Self-study: fitting an antibody Fv to a mixed greasy and charged face of thioredoxin

How does an antibody grip a surface where exposed greasy rings sit right beside charged side chains? Greasy side chains want partners that shut out water, while charged ones want an opposite charge or a polar partner. A binder must serve both within a few ångströms. The target here is thioredoxin from Agaricineae, a small redox protein, and the binder is an Fv with a heavy chain (HC) and a light chain (LC). All structures and outcomes here are computed, not measured: each verdict on binding rests on a modelled complex and how favorable its interface looks.

Target, thioredoxin: MPINTINSSEEFKRIINSGKPVVIDFFAAWCNNCRITYPFFEEFSKDAPGVDFWKLDIDDHPDVSKEIDIKSLPTFIFFRSGAKVGEVLGADPAGLHGLIQTAKKATA

Starting binder, HC then LC: VH: QVHLQQSGAELLRPGTSVKMSCKASGYTFTDYIIGWTKQRPGHGLEWIGDIIPENGKTNYNEKFKGKATLTADKSSSTAYMQFSSLTSEDSAIYYCARGVGKSRIVRSMKYWGQGTSVTVSS VL: DIILTQDELSNPVTSGESVSISCRSSKSLYDSQLGNVLNWFLQRPGQSPQLLIYLASILASGVSDRFSGSGSGTDFTLEISRVKAEDVGVYYCQQIKEFPLTFGGGTKLEIK

Here is the predicted structure of the unmutated complex.
Amino acid sequence: MPINTINSSEEFKRIINSGKPVVIDFFAAWCNNCRITYPFFEEFSKDAPGVDFWKLDIDDHPDVSKEIDIKSLPTFIFFRSGAKVGEVLGADPAGLHGLIQTAKKATA
Amino acid sequence: QVHLQQSGAELLRPGTSVKMSCKASGYTFTDYIIGWTKQRPGHGLEWIGDIIPENGKTNYNEKFKGKATLTADKSSSTAYMQFSSLTSEDSAIYYCARGVGKSRIVRSMKYWGQGTSVTVSS
Amino acid sequence: DIILTQDELSNPVTSGESVSISCRSSKSLYDSQLGNVLNWFLQRPGQSPQLLIYLASILASGVSDRFSGSGSGTDFTLEISRVKAEDVGVYYCQQIKEFPLTFGGGTKLEIK
Repeated sequence: MPINTINSSEEFKRIINSGKPVVIDFFAAWCNNCRITYPFFEEFSKDAPGVDFWKLDIDDHPDVSKEIDIKSLPTFIFFRSGAKVGEVLGADPAGLHGLIQTAKKATA
Repeated sequence: QVHLQQSGAELLRPGTSVKMSCKASGYTFTDYIIGWTKQRPGHGLEWIGDIIPENGKTNYNEKFKGKATLTADKSSSTAYMQFSSLTSEDSAIYYCARGVGKSRIVRSMKYWGQGTSVTVSS
Repeated sequence: DIILTQDELSNPVTSGESVSISCRSSKSLYDSQLGNVLNWFLQRPGQSPQLLIYLASILASGVSDRFSGSGSGTDFTLEISRVKAEDVGVYYCQQIKEFPLTFGGGTKLEIK
């Protein structure tokens, strides 16, 4: 399943309030750790049906980045019903796996 | 279904060359690293090298530089390994394998071919 | 080259028991971007290697959760709970921290 990019603040708010577990990759094009980590995000998403996976370029959406208070990249956040449930900061594939497994269990 | 089909067993004489193949199916060939591993009876597993099929970039175990040549043909989704100047120490099973994900850095190989047996007779 | 040392299991294991397999590295396998870059494989008799665990603790997709990996730096463990007949084979650790990539010598698991 391809991971889609969030294209607006309105879309961001709709996605995190959809009622499904959502994991979002907050990234930037210049971010090397983002490039290193993204293949893991994509691979782990294949084993988590029922979880919505999205990515957001913080340079395209500085208002969202400021609202969520993104301090480092990549940042992965698990949202449920509009609230942050957990996060992984920086390049941490094992931590990201754990976050996604937690989101996967929330669909049960 | 990710599948790697390797070429058949080879019986060869010392000093000759062999080129074995690894045909990939069930995925986008150019998106993943292909690695090659040697297994001799009683000697465990030994990494030979890997190749990025998209651009042909290779990394070799220094032990096999000049001995092994890794190539990939995008049009047929096939990776190749050629060994030159065969000796009895080259008698082994040779595996190709695909990376677990699209990382060009993490060389964790999830999908393995069935192996190609090479026997070099004295 | 990084040398990986695996201990032998002293006796065949009883079906249903748990077993731990160790792997020790001559150098730290910690990477600041990837964590501990160690893989675990099972090779069943007559078969190709199967990836069980990668990056020390990530269970490969489709692998039973009876397998788990732990450890950091130079000391790593593969745990197998409720051992089954299908688990028979040789277990290899592999480091991918630096070239050349190297494997441990293997640990044979047998069931009595």

Numbering runs sequentially along each chain, so it may differ from standard antibody schemes. In the starting model, target Phe40 is the greasy center, touched by HC Val106, LC Leu34 and LC Leu55. HC Ile105 rests on target Ile36, and LC Ile58 covers target Phe44, Pro93, Ala94 and His97. Among the polar contacts, HC Lys102 forms a salt bridge with target Glu42, and LC Gln33 hydrogen-bonds to target Asn33. This design is the first reference. Each step tries one swap on the current reference; try to guess each answer before reading on.

Step 1. LC Tyr54 is a framework residue beside CDR-L2. What does the swap Tyr54 to Pro do?

Prediction: the swap is strongly harmful to predicted binding, and the reference stays as it is. Tyr54 makes light contact with target Phe40 and Phe44. With Pro, the model no longer settles on a trustworthy placement, so its new contacts cannot be read. A likely reason is the loss of an aromatic ring beside two phenylalanines.

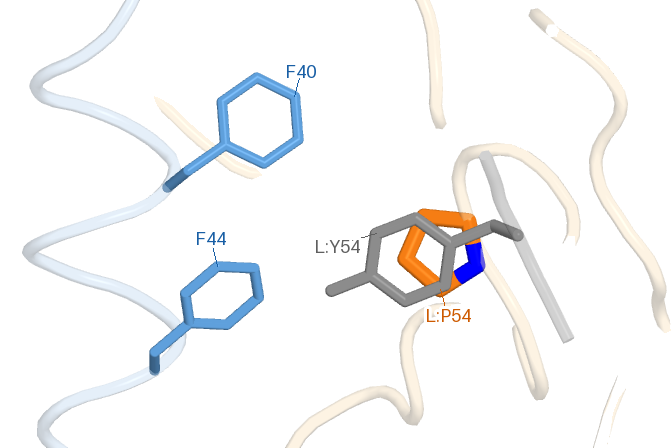
LC Tyr54 to Pro, with the old side chain in gray, the new one in orange, and target Phe40 and Phe44 in blue. These views use one predicted model apiece and draw its polar contacts as dashes; the text counts only contacts that most of the models share.

Step 2. HC Tyr32 lies in CDR-H1, near target Lys46. How does Tyr32 to Thr fare?

Prediction: this swap is predicted to diminish binding plainly, so Tyr32 stays. Tyr32 only grazes target Lys46, but Thr keeps no lasting contact with the target, and HC Ile105 also loses its contact with target Ile36. Thr is probably too small to replace the tyrosine.

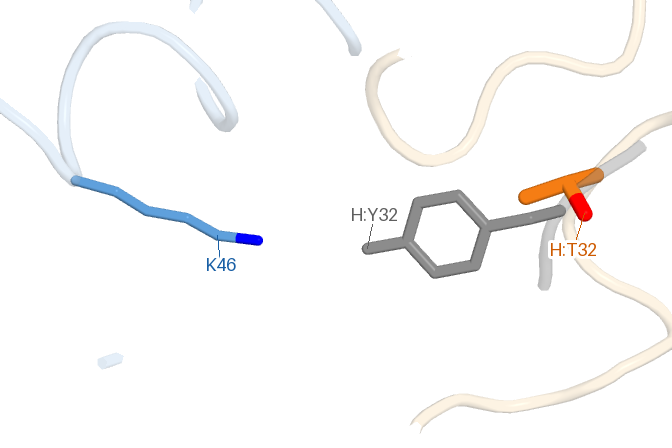
HC Tyr32 to Thr, shown with target Lys46.

Step 3. What if the same position becomes greasy instead, with HC Tyr32 to Leu?

Prediction: binding is predicted to diminish greatly, and the reference is unchanged. The light touch on target Lys46 gives way to a model without a reliable placement. Leu has bulk but neither a ring nor a hydroxyl, which may make it a poor partner for a charged lysine.

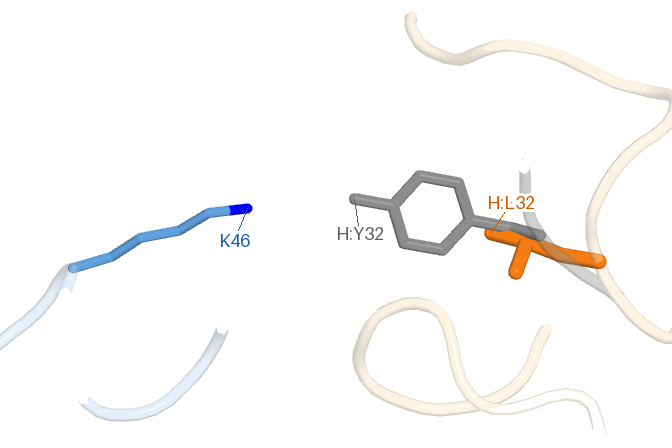
HC Tyr32 to Leu, shown with target Lys46.

Step 4. HC Ile105, in CDR-H3, rests on target Ile36. What follows from Ile105 to Asp?

Prediction: the swap is predicted to boost binding, and Asp105 enters the reference. The greasy contact with target Ile36 shrinks to a light touch, shared with target Arg35, while HC Ser103 gains a contact with target Phe40. An acid near a positively charged arginine is a plausible source of the gain, though the shift at Ser103 may matter too.

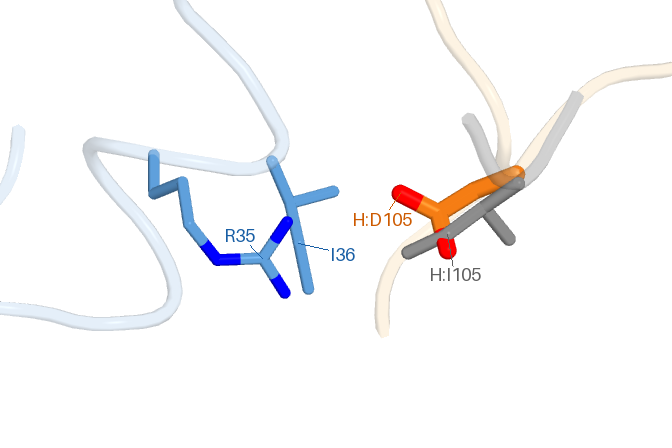
HC Ile105 to Asp, shown with target Arg35 and Ile36.

Step 5. LC Ile58, in CDR-L2, covers target Phe44, Pro93, Ala94 and His97. What does Ile58 to Ser do?

Prediction: it is strongly harmful to predicted binding, so Ile58 remains. The four-residue contact is replaced by a model with no dependable placement. Ser is small and polar, so it probably cannot cover this largely greasy patch.

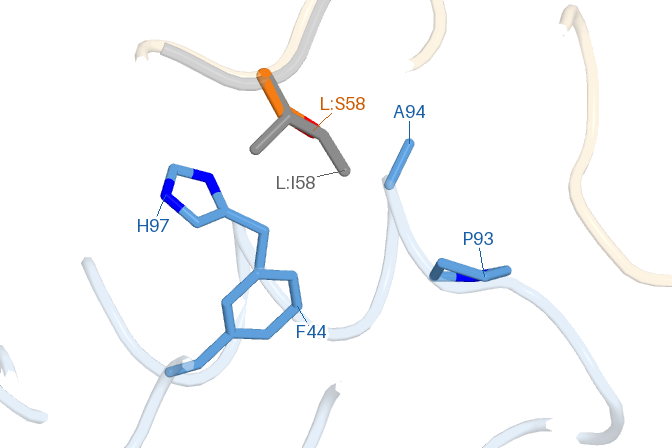
LC Ile58 to Ser, the variant laid onto the earlier design's pose, with target Phe44, Pro93, Ala94 and His97.

Step 6. HC Ser103, in CDR-H3, sits against target Pro39 and Phe40. Does an aromatic ring suit the spot, as in Ser103 to Tyr?

Prediction: the swap is predicted to diminish binding greatly, and Ser103 is kept. Tyr holds no steady contact with the target, whereas Ser touches both Pro39 and Phe40. The likeliest explanation is size: the space that takes a serine may not take a large ring.

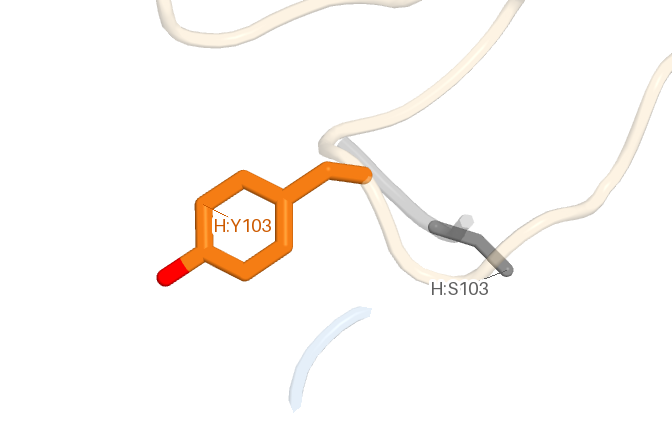
HC Ser103 to Tyr, with the old binder laid onto the new pose; no target residue is close enough to be drawn.

Step 7. The reference now carries HC Asp105. What does Asp105 to Thr change?

Prediction: this swap is plainly harmful to predicted binding, and Asp105 stays. Asp lightly touches target Arg35 and Ile36; Thr has no lasting contact. Thr is polar but uncharged, which fits the idea that the negative charge helps near Arg35.

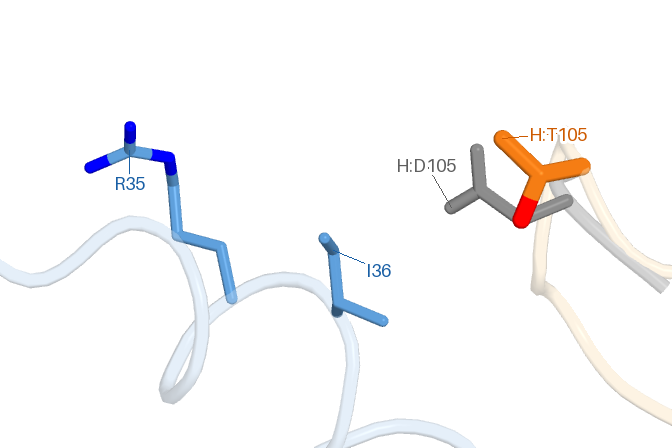
HC Asp105 to Thr, shown with target Arg35 and Ile36.

Step 8. LC Ser32, in CDR-L1, lies at the edge of the interface near target Ala91. What does Ser32 to Thr do?

Prediction: the swap is harmless, leaving predicted binding about the same, and the reference keeps Ser32. Both side chains make only a slight contact with target Ala91. They are similar in character, and this edge seems to have room for the small addition.

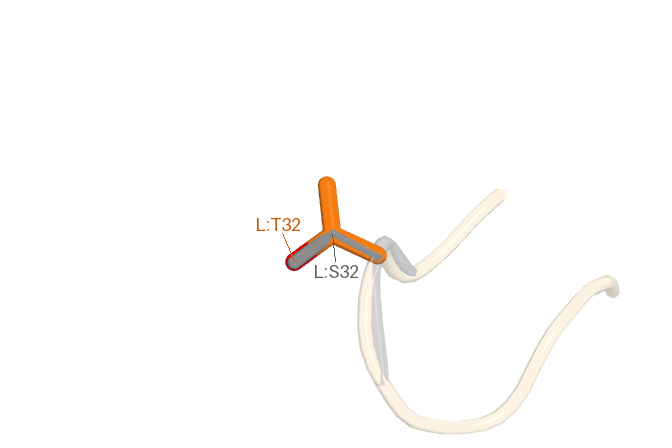
LC Ser32 to Thr; no target residue is close enough to be drawn.

Step 9. In the current reference, HC Tyr32 hydrogen-bonds to target Lys46. Can another polar side chain stand in, through Tyr32 to Gln?

Prediction: binding is predicted to diminish greatly, and Tyr32 stays. Gln makes no steady contact with the target. Elsewhere, HC Lys102 loses its salt bridge with target Glu42, and HC Ser103 loses target Pro39 and Phe40. Gln is polar but has no ring, so polarity alone does not seem to be enough here.

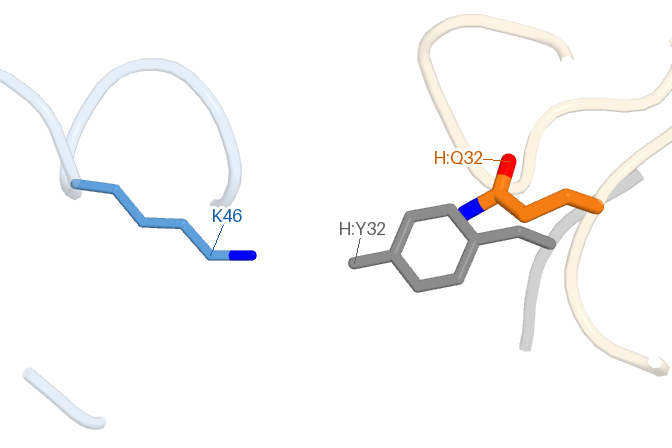
HC Tyr32 to Gln, shown with target Lys46.

Step 10. How does HC Ser103 to Gln, a longer and flexible polar choice, compare with serine?

Prediction: it is strongly harmful to predicted binding, and the reference keeps Ser103. Gln still rests on target Pro39 and Phe40, so the local contact survives. What disappears is the neighboring salt bridge between HC Lys102 and target Glu42. The longer side chain may disturb its neighbor, though the contacts do not prove it.

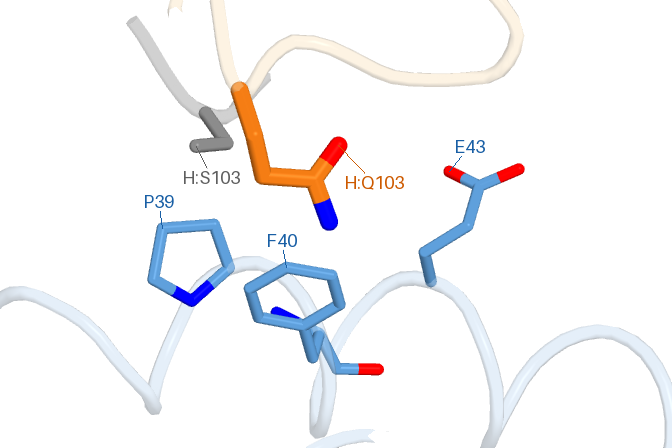
HC Ser103 to Gln, shown with target Pro39, Phe40 and Glu43.

Step 11. What happens when LC Tyr54 gains a charge, with Tyr54 to Asp?

Prediction: the swap is predicted to diminish binding greatly, so Tyr54 remains. Asp keeps a light touch on target Phe40 but loses Phe44. On the heavy chain, Lys110 gains a salt bridge with target Glu43 and Asp105 settles on target Ile36. Against that, Arg98 comes close to the like-charged target Lys46, Lys102 loses its salt bridge with target Glu42, and Ser103 loses target Pro39 and Phe40. A small charged group is probably a poor substitute for a ring beside phenylalanines.

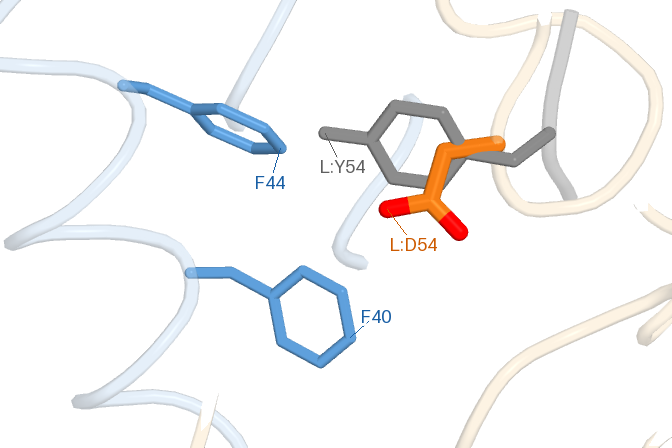
LC Tyr54 to Asp, shown with target Phe40 and Phe44.

Step 12. LC Leu34, in CDR-L1, rests on target Phe40. What is the effect of Leu34 to Ser?

Prediction: it is strongly harmful to predicted binding, and Leu34 is kept. The contact with target Phe40 gives way to a model whose placement cannot be trusted. Ser offers little greasy surface to cover the aromatic ring, which is a reasonable explanation.

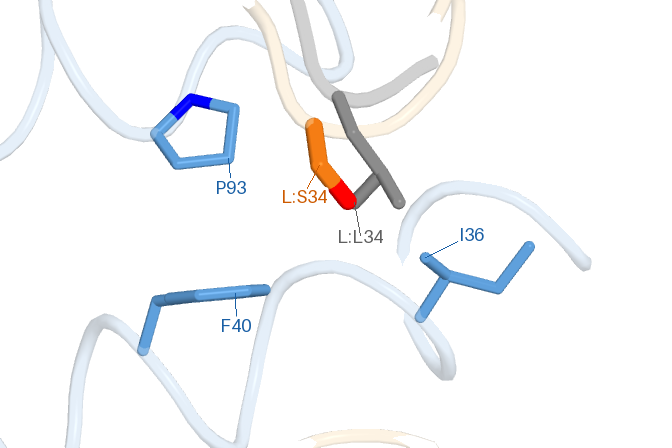
LC Leu34 to Ser, shown with target Ile36, Phe40 and Pro93.

Step 13. Would a larger side chain cover more of the patch under LC Ile58, as in Ile58 to Tyr?

Prediction: binding is predicted to diminish greatly, and Ile58 stays. Ile touches target Phe44, Pro93, Ala94 and His97, while the Tyr version yields no dependable placement. Tyr is larger than Ile and may be too big for the space.

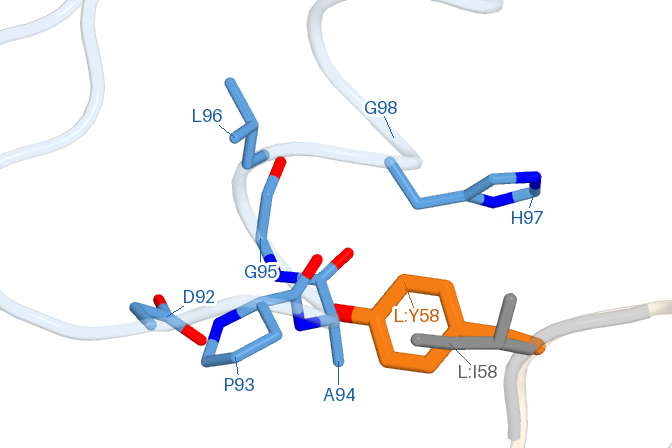
LC Ile58 to Tyr, the variant laid onto the earlier design's pose, with target residues Asp92 to Gly98.

Step 14. HC Gly101, in CDR-H3, has no side chain and only grazes target Glu43. What does Gly101 to Asn do?

Prediction: the swap is predicted to boost binding, and Asn101 joins Asp105 in the reference. Asn rests on target Pro39 and Glu43, and LC Tyr54 now sits firmly on target Phe40. HC Ser103 gives up its contact with Phe40. The gain plausibly comes from putting a modest polar side chain next to an acidic residue where there was none.

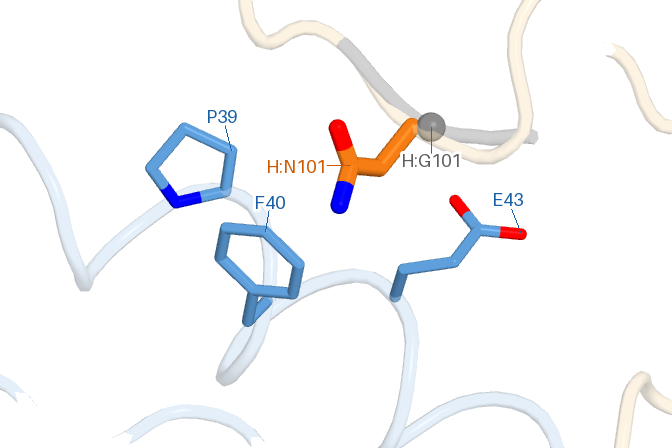
HC Gly101 to Asn, shown with target Pro39, Phe40 and Glu43.

Step 15. What does LC Ile58 to Phe do, adding a ring without a hydroxyl?

Prediction: it is strongly harmful to predicted binding, and the reference keeps Ile58. The contacts with target Phe44, Pro93, Ala94 and His97 are replaced by a model without a reliable placement. Since Phe lacks the hydroxyl of Tyr, the shape or size of the ring is the likelier problem.

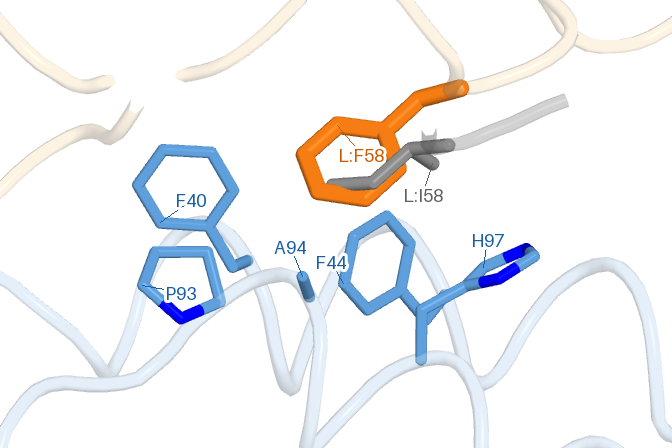
LC Ile58 to Phe, shown with target Phe40, Phe44, Pro93, Ala94 and His97.

The best design overall is therefore the starting Fv with two heavy-chain swaps, Ile105 to Asp and Gly101 to Asn. It is predicted to bind far better than the start, with a confidently modelled interface, though whether it really binds is unknown.

Best design, HC then LC: VH: QVHLQQSGAELLRPGTSVKMSCKASGYTFTDYIIGWTKQRPGHGLEWIGDIIPENGKTNYNEKFKGKATLTADKSSSTAYMQFSSLTSEDSAIYYCARGVNKSRDVRSMKYWGQGTSVTVSS VL: DIILTQDELSNPVTSGESVSISCRSSKSLYDSQLGNVLNWFLQRPGQSPQLLIYLASILASGVSDRFSGSGSGTDFTLEISRVKAEDVGVYYCQQIKEFPLTFGGGTKLEIK

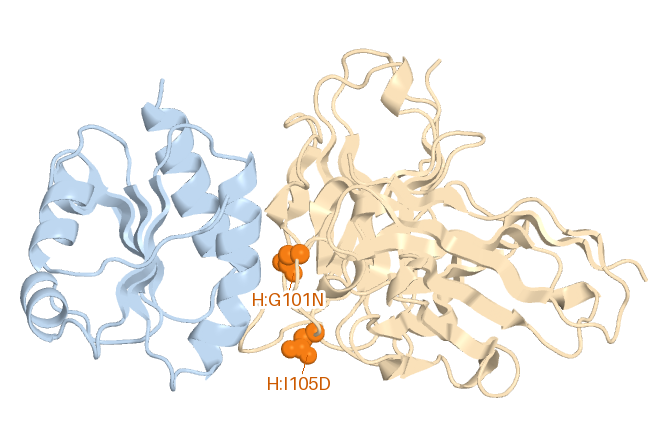
The whole final complex, target in pale blue and binder in pale orange, with the side chains that differ from the start as orange spheres.

What does this target want from a binder? At its greasy center, Phe40, the predictions favor Leu at LC 34 and Tyr at LC 54; Ser at the first, and Pro or Asp at the second, all fare far worse. LC Leu55 and HC Val106 also touch Phe40, but they are untested. Over Phe44, Pro93, Ala94 and His97, the predictions favor the mid-sized, greasy Ile at LC 58, and advise against both small polar Ser and the large rings of Tyr and Phe.

Around the charged rim, the predictions favor Tyr at HC 32, facing Lys46, over Thr, Leu or Gln, perhaps because it combines a ring with a polar group. They favor Asp at HC 105, near Arg35, over Ile or Thr, and Asn over Gly at HC 101, beside Glu43. At HC 103 they favor small Ser and warn against Tyr and Gln. HC Lys102, paired with Glu42, is never swapped, but its salt bridge is lost in several of the weaker models, so it looks worth protecting. LC 32 tolerates either Ser or Thr. In short, the predictions favor snug greasy cover at the center, matched charge and polarity at the rim, and no extra bulk where the fit is already close.